The target is a bacterial protein containing a DksA/TraR C4-type zinc finger domain. The site considered here is mostly helical, with a few loop residues, and it mixes hydrophobic side chains with polar and charged ones. The binder is a nanobody (VHH) of 125 residues.

Target sequence: MDELTETQLAELLADLKRLKAELEDMLHESASRTTTVHLDQSAVGRVSRIDAIQQQKMAQAERTRAQARLIRVLQALKWAHDDEYGDCKLCGEPIGFKRLKARPESPFCVPCASKMEAR

Starting nanobody: EVQLVESGGRLVRTGGSLRLSCAASGYTVGSYPHGWFRQAPGKEREVVAAISSGGSYTWYADSVKGRFTISRDNAKNTVYLQMNSLKPEDTAVYYCARINLNKDSDTLRGLLDYWGQGTQVTVSS

Co-folded model of the target and the binder:
Amino acid sequence: MDELTETQLAELLADLKRLKAELEDMLHESASRTTTVHLDQSAVGRVSRIDAIQQQKMAQAERTRAQARLIRVLQALKWAHDDEYGDCKLCGEPIGFKRLKARPESPFCVPCASKMEAR
Amino acid sequence: EVQLVESGGRLVRTGGSLRLSCAASGYTVGSYPHGWFRQAPGKEREVVAAISSGGSYTWYADSVKGRFTISRDNAKNTVYLQMNSLKPEDTAVYYCARINLNKDSDTLRGLLDYWGQGTQVTVSS
């Protein structure tokens, strides 16, 4: 029913490659930001140190989310290379272009993703 | 039972090369993506390389890009990390981990379901 056309597949593959590059750039910037915000823990002020630690934790959380997304993109590219892209990895039904356009790295259709979240 | 056993860590000189092995048992290594992680003294564990299931797509942290290569050998059920042009900042315990994309997590740490005990790499000046 919602199988990808060849044109839709080509568009999504281009999206995957673009997303990979964007995530790689984000991870490069995040690593630099994490390094440059390292602060001396001297008597400058505990409030300033606490704010810097919190900012570092938020940057680290953004980085680990980008890493997880990047791994999903790598896996989606592998599936595309093997002519397996576009089918839900849990139930086998087509994921659909609308969902994949929003999140081309998605391994699951909406119903299956909802079931995993409720578990 | 699922196990990952890292090996190959040792002392090497700056500029040297080393290959780490991660022998998997209890599952087929080609069915999952994997990552190599490292933890230096006083630092949090960080991912240095990842490989898709099937092995065709890889990613590397900026600090190791161009120097490290992740690969695998399905016949030996083993994941490798080839480390070239080693620097003292590469000194760490290295861990191999299996990535489970079926887990409900938006963080890399939350996607890891198994990893080994680690292997120590020390790079001397």
């Amino acid at each position: 029913m919602d199988e990808l056309t060849e044109t839709q597949l080509a568009e999504l593959l281009a999206d995957l490659k673009r997303l990979k590059a964007e995530l790689e750039d984000m991870l490069h910037e995040s690593a630099s930001r994490t390094t440059t915000v390292h602060l001396d823990q001297s008597a400058v002020g505990r409030v300033s140190r606490i704010d810097a630690i919190q900012q570092q934790k938020m940057a680290q959380a953004e980085r680990t989310r980008a890493q997880a997304r990047l791994i999903r993109v790598l896996q989606a590219l592998k599936w595309a290379h093997d002519d397996e892209y576009g089918d839900c990895k849990l139930c086998g039904e087509p994921i659909g272009f609308k969902r994949l356009k929003a999140r081309p790295e998605s391994p699951f259709c909406v119903p299956c993703a909802s079931k995993m979240e409720a578990r | 039972e699922v196990q990952l056993v890292e090996s190959g860590g040792r002392l090497v000189r700056t500029g040297g090369s080393l290959r780490l092995s991660c022998a998997a048992s209890g599952y087929t290594v080609g069915s999952y993506p994997h990552g190599w992680f490292r933890q230096a003294p006083g630092k949090e564990r960080e991912v240095v390389a990842a490989i898709s299931s099937g092995g065709s797509y890889t990613w590397y942290a900026d600090s190791v890009k161009g120097r490290f290569t992740i690969s695998r050998d399905n016949a030996k059920n083993t994941v490798y990390l080839q480390m070239n042009s080693l620097k003292p900042e590469d000194t760490a315990v290295y861990y191999c981990a299996r990535i489970n994309l079926n887990k409900d997590s938006d963080t890399l740490r939350g996607l890891l379901d198994y990893w080994g005990q680690g292997t120590q790499v020390t790079v001397s000046s």

All structures, and the effect of each mutation on binding, are computed rather than measured. Numbering is sequential along each chain and follows no antibody scheme.

In the starting model, the nanobody's CDR2 lies against target residues that include Leu70, Leu74, Gln75 and Lys78. CDR3 runs along the target helix from Thr64 to Gln75 and reaches Phe108, while the framework touches target His28 and Gln67. Each step mutates the working design, meaning the best design so far, and is compared with it.

## Step 1: Ser52 to Lys

Mutating Ser52 to Lys in CDR2 is predicted to be deleterious. The serine rests against target Lys78, whereas the variant cannot be placed on the target with confidence. A long, positive side chain beside another lysine probably brings crowding and charge repulsion. Ser52 stays.

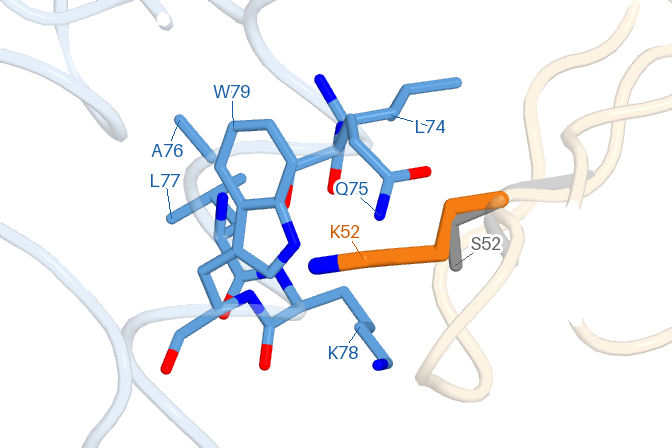
Ser52 to Lys is laid onto the earlier design's pose, with the old side chain in gray, the new one in orange and target residues, including Leu74, Gln75 and Lys78, in blue. In every panel, a dashed line is a polar contact in that particular model; the text follows the consensus of the predictions, so the two can differ.

## Step 2: Asn102 to Leu

With Asn102 to Leu in CDR3, predicted affinity increases. The asparagine touches target Phe108, and leucine keeps that contact while also reaching target Lys89. An aromatic ring and the hydrocarbon stem of a lysine plausibly suit a nonpolar partner better than an amide. Elsewhere, binder Asp104 gains contact with target Met116, and binder Leu108 loses contact with target Ala68. Leu102 enters the working design.

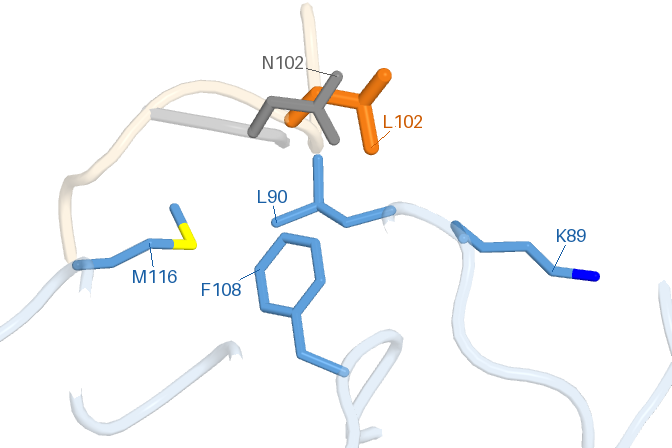
Asn102 to Leu is shown with target Lys89, Leu90, Phe108 and Met116.

## Step 3: Asp104 to Tyr

The CDR3 mutation Asp104 to Tyr is predicted to be neutral. Aspartate touches target Met116, while tyrosine also lies against Phe108 and Glu117 and forms a hydrogen bond to the latter. Binder Leu101, however, loses its packing against target Arg72, which may offset these gains. Asp104 is kept.

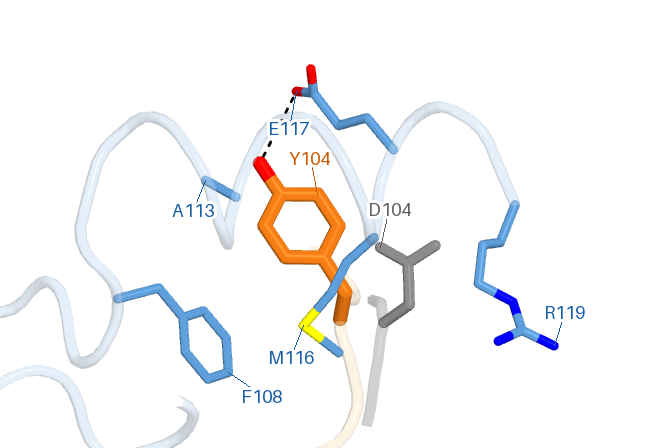
Asp104 to Tyr is shown near target Phe108, Met116 and Glu117.

## Step 4: Ser53 to Lys

Predicted affinity decreases sharply on changing Ser53 to Lys in CDR2. The serine forms hydrogen bonds to target Gln75 through both its backbone and its side chain, and the variant has no reliable modelled position. Lysine removes the hydroxyl and is probably too long for this close polar contact, so it is dropped.

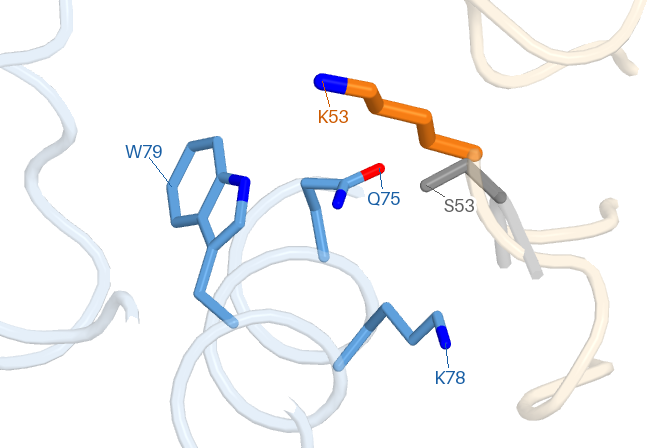
Ser53 to Lys appears beside target Gln75, Lys78 and Trp79.

## Step 5: Thr107 to Lys

Thr107 to Lys, in CDR3, is predicted to be deleterious. Threonine sits against target Thr64, but the variant's placement is too uncertain to assign contacts. One possible cause is the added positive charge near target Arg65. The working design retains Thr107.

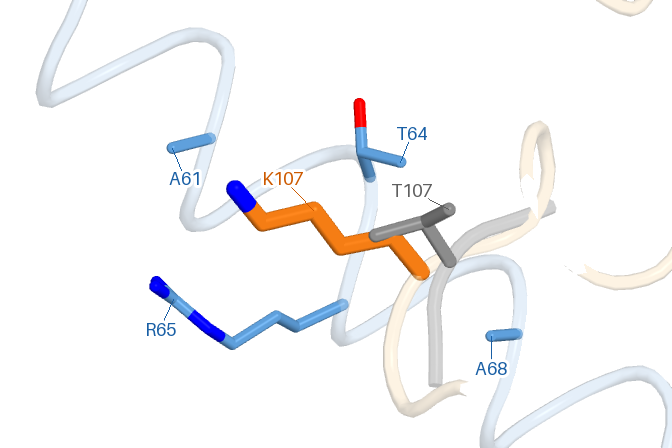
Thr107 to Lys is shown with target Ala61, Thr64, Arg65 and Ala68.

## Step 6: Leu111 to Tyr

Changing Leu111 to Tyr in CDR3 causes a large decrease in predicted affinity. Leucine meets target Ala68, and with tyrosine no dependable model of the complex emerges. A contact with alanine lies close to the helix backbone, where a rigid aromatic ring may lack room. The mutation is not carried forward.

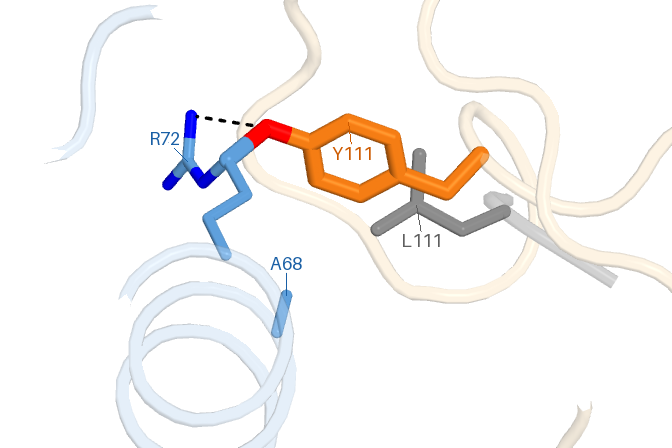
Leu111 to Tyr appears with target Ala68 and Arg72.

## Step 7: Leu111 to Gly

At the same position, Leu111 to Gly is predicted to be deleterious. Glycine removes the side chain that touches target Ala68, and the binding geometry becomes uncertain. Lost packing and a looser loop are both plausible causes. Together with the tyrosine result, this suggests a need for intermediate size, and Leu111 remains.

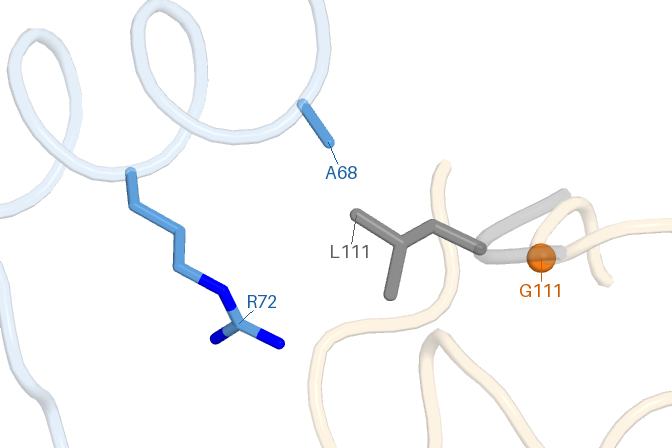
Leu111 to Gly is laid onto the earlier design's pose beside target Ala68 and Arg72.

## Step 8: Leu102 to Val

Leu102 to Val in CDR3 is predicted to be strongly deleterious. Leucine spans target Lys89 and Phe108, whereas the valine variant settles into no convincing arrangement. Valine is shorter and branches next to the backbone, so it may fail to reach these residues. Nonpolar character alone appears insufficient, and Leu102 is retained.

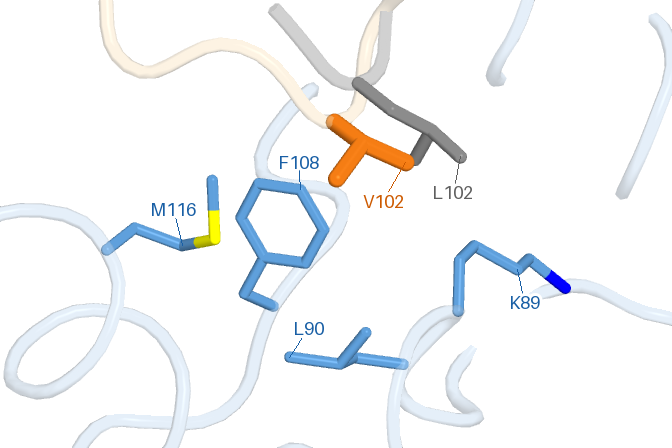
Leu102 to Val is shown among target Lys89, Leu90, Phe108 and Met116.

## Step 9: Tyr57 to Phe

Predicted affinity is essentially unchanged by Tyr57 to Phe in CDR2. Both rings lie against target Leu74, Leu77 and Lys78. Phenylalanine also touches target His81, and binder Leu108 picks up target Ile71. The ring therefore seems to do the work, with little contribution from the hydroxyl. The working design keeps Tyr57.

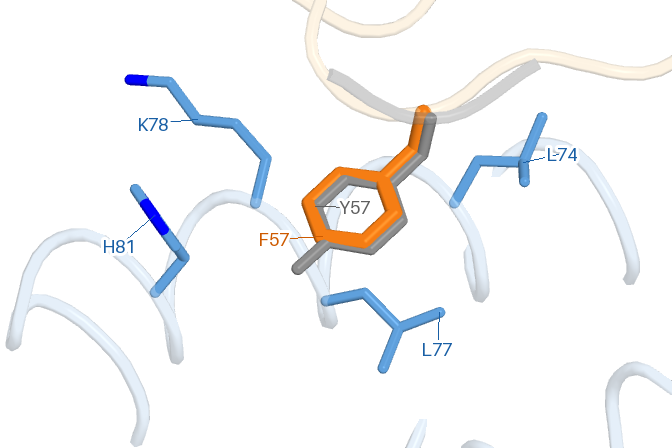
Tyr57 to Phe is shown with target Leu74, Leu77, Lys78 and His81.

## Step 10: Leu101 to Gly

With Leu101 to Gly in CDR3, predicted affinity decreases steeply. Leucine packs against target Arg72 and Gln75, and its backbone forms a hydrogen bond to Arg72. The variant cannot be positioned reliably. Because glycine could in principle make the same backbone bond, the likelier causes are lost side-chain packing and added flexibility. Glycine is not adopted.

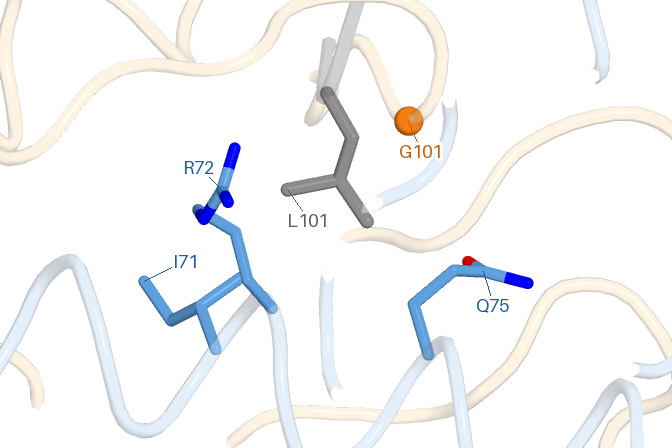
Leu101 to Gly appears beside target Ile71, Arg72 and Gln75.

## Step 11: Ser53 to Ile

The CDR2 mutation Ser53 to Ile is predicted to be highly deleterious. Isoleucine cannot reproduce the serine's side-chain hydrogen bond to target Gln75, and its own contacts remain unresolved. Since charged and nonpolar replacements both fare badly, the position probably depends on small size, the hydroxyl or both. Ser53 stays.

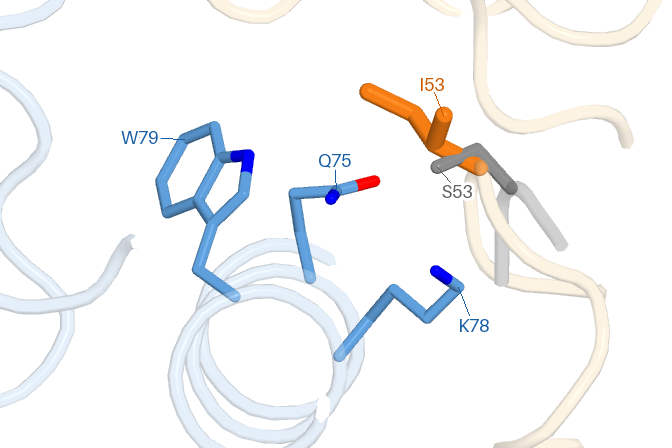
Ser53 to Ile is shown with target Gln75, Lys78 and Trp79.

## Step 12: Leu101 to Val

With Leu101 to Val in CDR3, predicted affinity increases greatly. Valine preserves the packing against target Arg72 and Gln75 and the backbone hydrogen bond to Arg72, and it adds target Ile71 and Trp79. Binder Leu102 now also reaches target Pro107, and binder Leu111 reaches Arg72.

A compact side chain that branches near the backbone may steady the loop and seat it closer to the helix, while supplying the packing that glycine lacks. Val101 joins Leu102 in the working design.

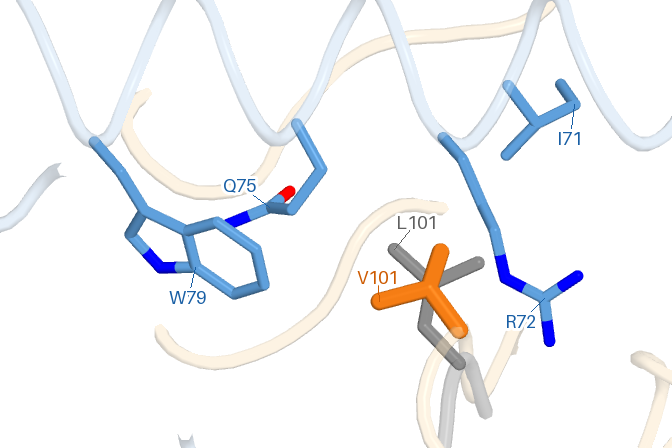
Leu101 to Val is shown among target Ile71, Arg72, Gln75 and Trp79.

## Step 13: Asp104 to Tyr alongside Val101

Repeated with Val101 in place, Asp104 to Tyr is again predicted to be neutral. Tyrosine keeps the aspartate's contact with target Met116 and adds Glu117, this time without a hydrogen bond. The same outcome in both backgrounds suggests that extra contact here matters little. Asp104 remains.

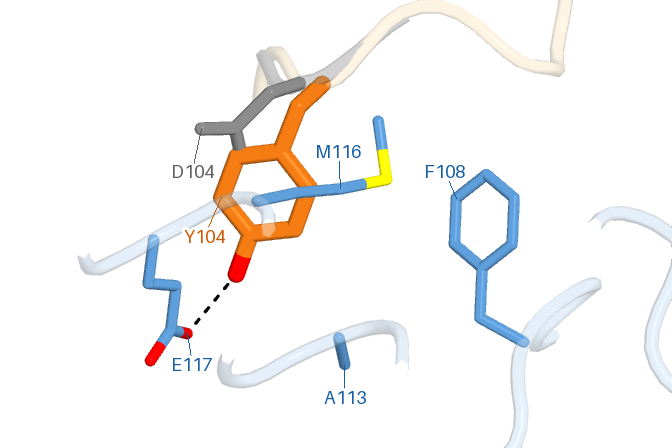
Asp104 to Tyr appears with target Phe108, Ala113, Met116 and Glu117.

## Step 14: Leu102 to Trp

Leu102 to Trp in CDR3 brings a large decrease in predicted affinity. Tryptophan still touches target Lys89 and Phe108 but exchanges Pro107 for Trp79. Farther away, binder Leu108 loses its backbone hydrogen bonding to target Thr64, and binder Ser52 loses a contact with target Leu74. The bulky ring may fit only by shifting the rest of the interface. Leu102 is kept.

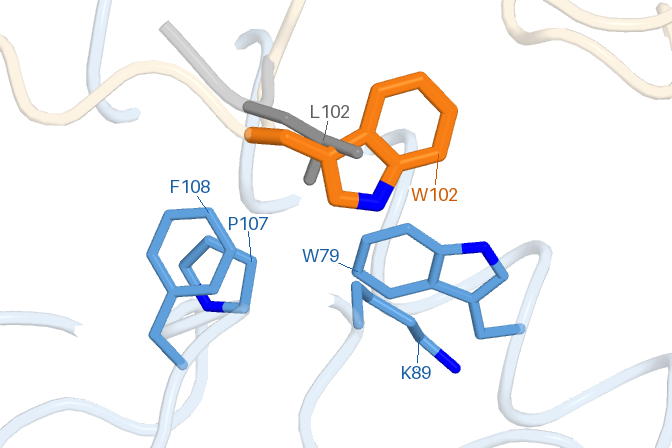
Leu102 to Trp is shown with target Trp79, Lys89, Pro107 and Phe108.

## Step 15: Thr107 to Ser

Changing Thr107 to Ser in CDR3 leaves predicted affinity about the same. Serine rests against target Thr64 as threonine does, so the methyl group appears dispensable. Both residues are small and uncharged, unlike the lysine tried earlier. The working design continues with Thr107.

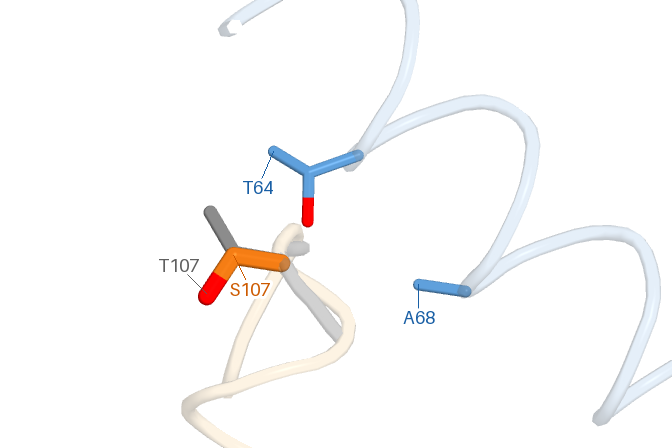
Thr107 to Ser appears beside target Thr64 and Ala68.

## Step 16: Leu111 to Phe

Leu111 to Phe in CDR3 is predicted to be strongly deleterious. Leucine by now touches both target Ala68 and Arg72, while the variant yields no trustworthy binding geometry. Phenylalanine fares much as tyrosine does, which points to the ring rather than the hydroxyl as the likely problem. Leu111 stays.

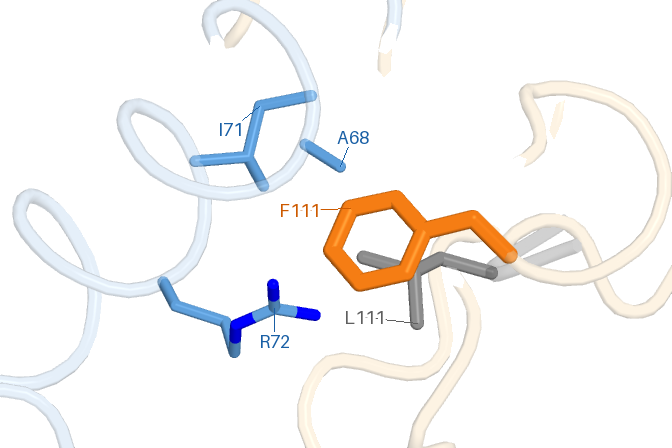
Leu111 to Phe is shown with target Ala68, Ile71 and Arg72.

## Step 17: Leu102 to Asp

Predicted affinity decreases sharply with Leu102 to Asp in CDR3. Leucine lies against target Lys89, Pro107 and Phe108, and where the variant would sit is unclear. Although aspartate might pair with the lysine, it is short and costly to withdraw from water, which probably makes it a poor match for this largely nonpolar contact. The mutation is discarded.

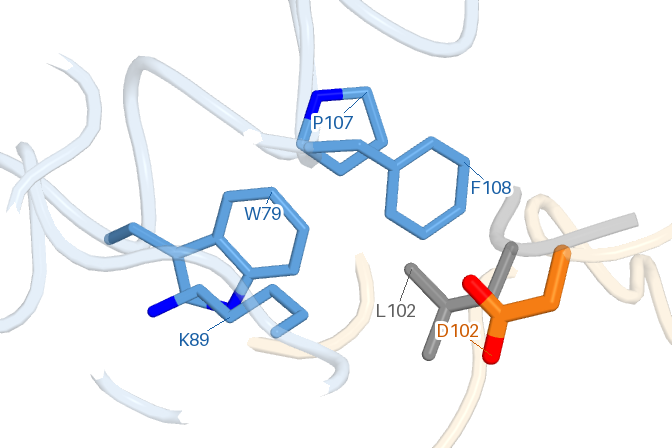
Leu102 to Asp is laid onto the earlier design's pose near target Trp79, Lys89, Pro107 and Phe108.

## Step 18: Ala50 to Leu

Mutating Ala50 to Leu in CDR2 is predicted to be beneficial. Alanine only grazes target Ile71 and Leu74, whereas leucine packs against Ile71, and binder Pro33 in CDR1 gains contact with the same residue. Binder Leu108 loses its backbone hydrogen bonding to target Thor64, but fuller burial of the hydrophobic Ile71 apparently outweighs that loss. Leu50 is carried forward.

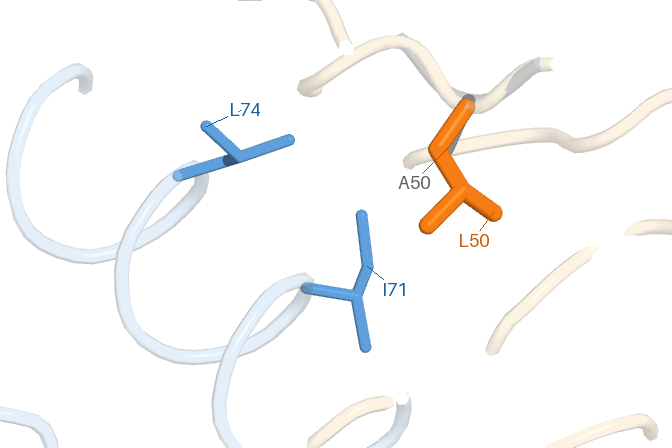
Ala50 to Leu is shown with target Ile71 and Leu74.

## The resulting design

The best design overall combines Ala50 to Leu, Leu101 to Val and Asn102 to Leu. Its predicted affinity is far higher than that of the starting nanobody, and its interface is modelled with confidence.

Final nanobody: EVQLVESGGRLVRTGGSLRLSCAASGYTVGSYPHGWFRQAPGKEREVVALISSGGSYTWYADSVKGRFTISRDNAKNTVYLQMNSLKPEDTAVYYCARINVLKDSDTLRGLLDYWGQGTQVTVSS

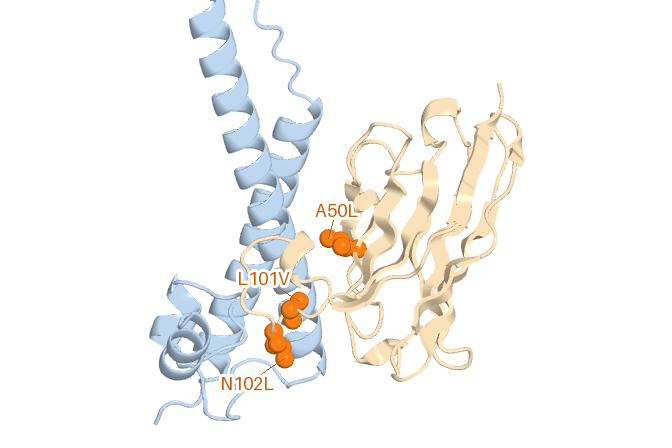
The whole final complex is shown with the target in pale blue, the binder in pale orange and the side chains that differ from the start as orange spheres.

## What this target wants from a binder

The predictions favor aliphatic side chains of closely matched size along the target helix from Ala68 to Trp79 and on the nearby loops. The preferred binder residues are valine at 101, against target Ile71, Arg72, Gln75 and Trp79, and leucine at 50, also against Ile71. Leucine is likewise preferred at 102, against target Lys89, Pro107 and Phe108, and at 111, against Ala68 and Arg72.

Among polar contacts, the models favor keeping binder Ser53 paired with target Gln75, and the final model holds target Arg72 through the backbone of binder residues 101, 103 and 105. Binder Trp59, against target Glu24, Leu27 and Leu70, and binder Asp62, hydrogen bonded to target His28, also sit in the interface, although no step tests them. There is some latitude elsewhere in the binder, with tyrosine or phenylalanine at 57, aspartate or tyrosine at 104, and threonine or serine at 107.

The predictions argue against lysine at binder positions 52, 53 and 107, isoleucine at 53, glycine at 101 and 111, aromatic rings at 111, and valine, tryptophan or aspartate at 102. At the sensitive positions, they favor a side chain that fits the local shape over one that is simply larger or more hydrophobic.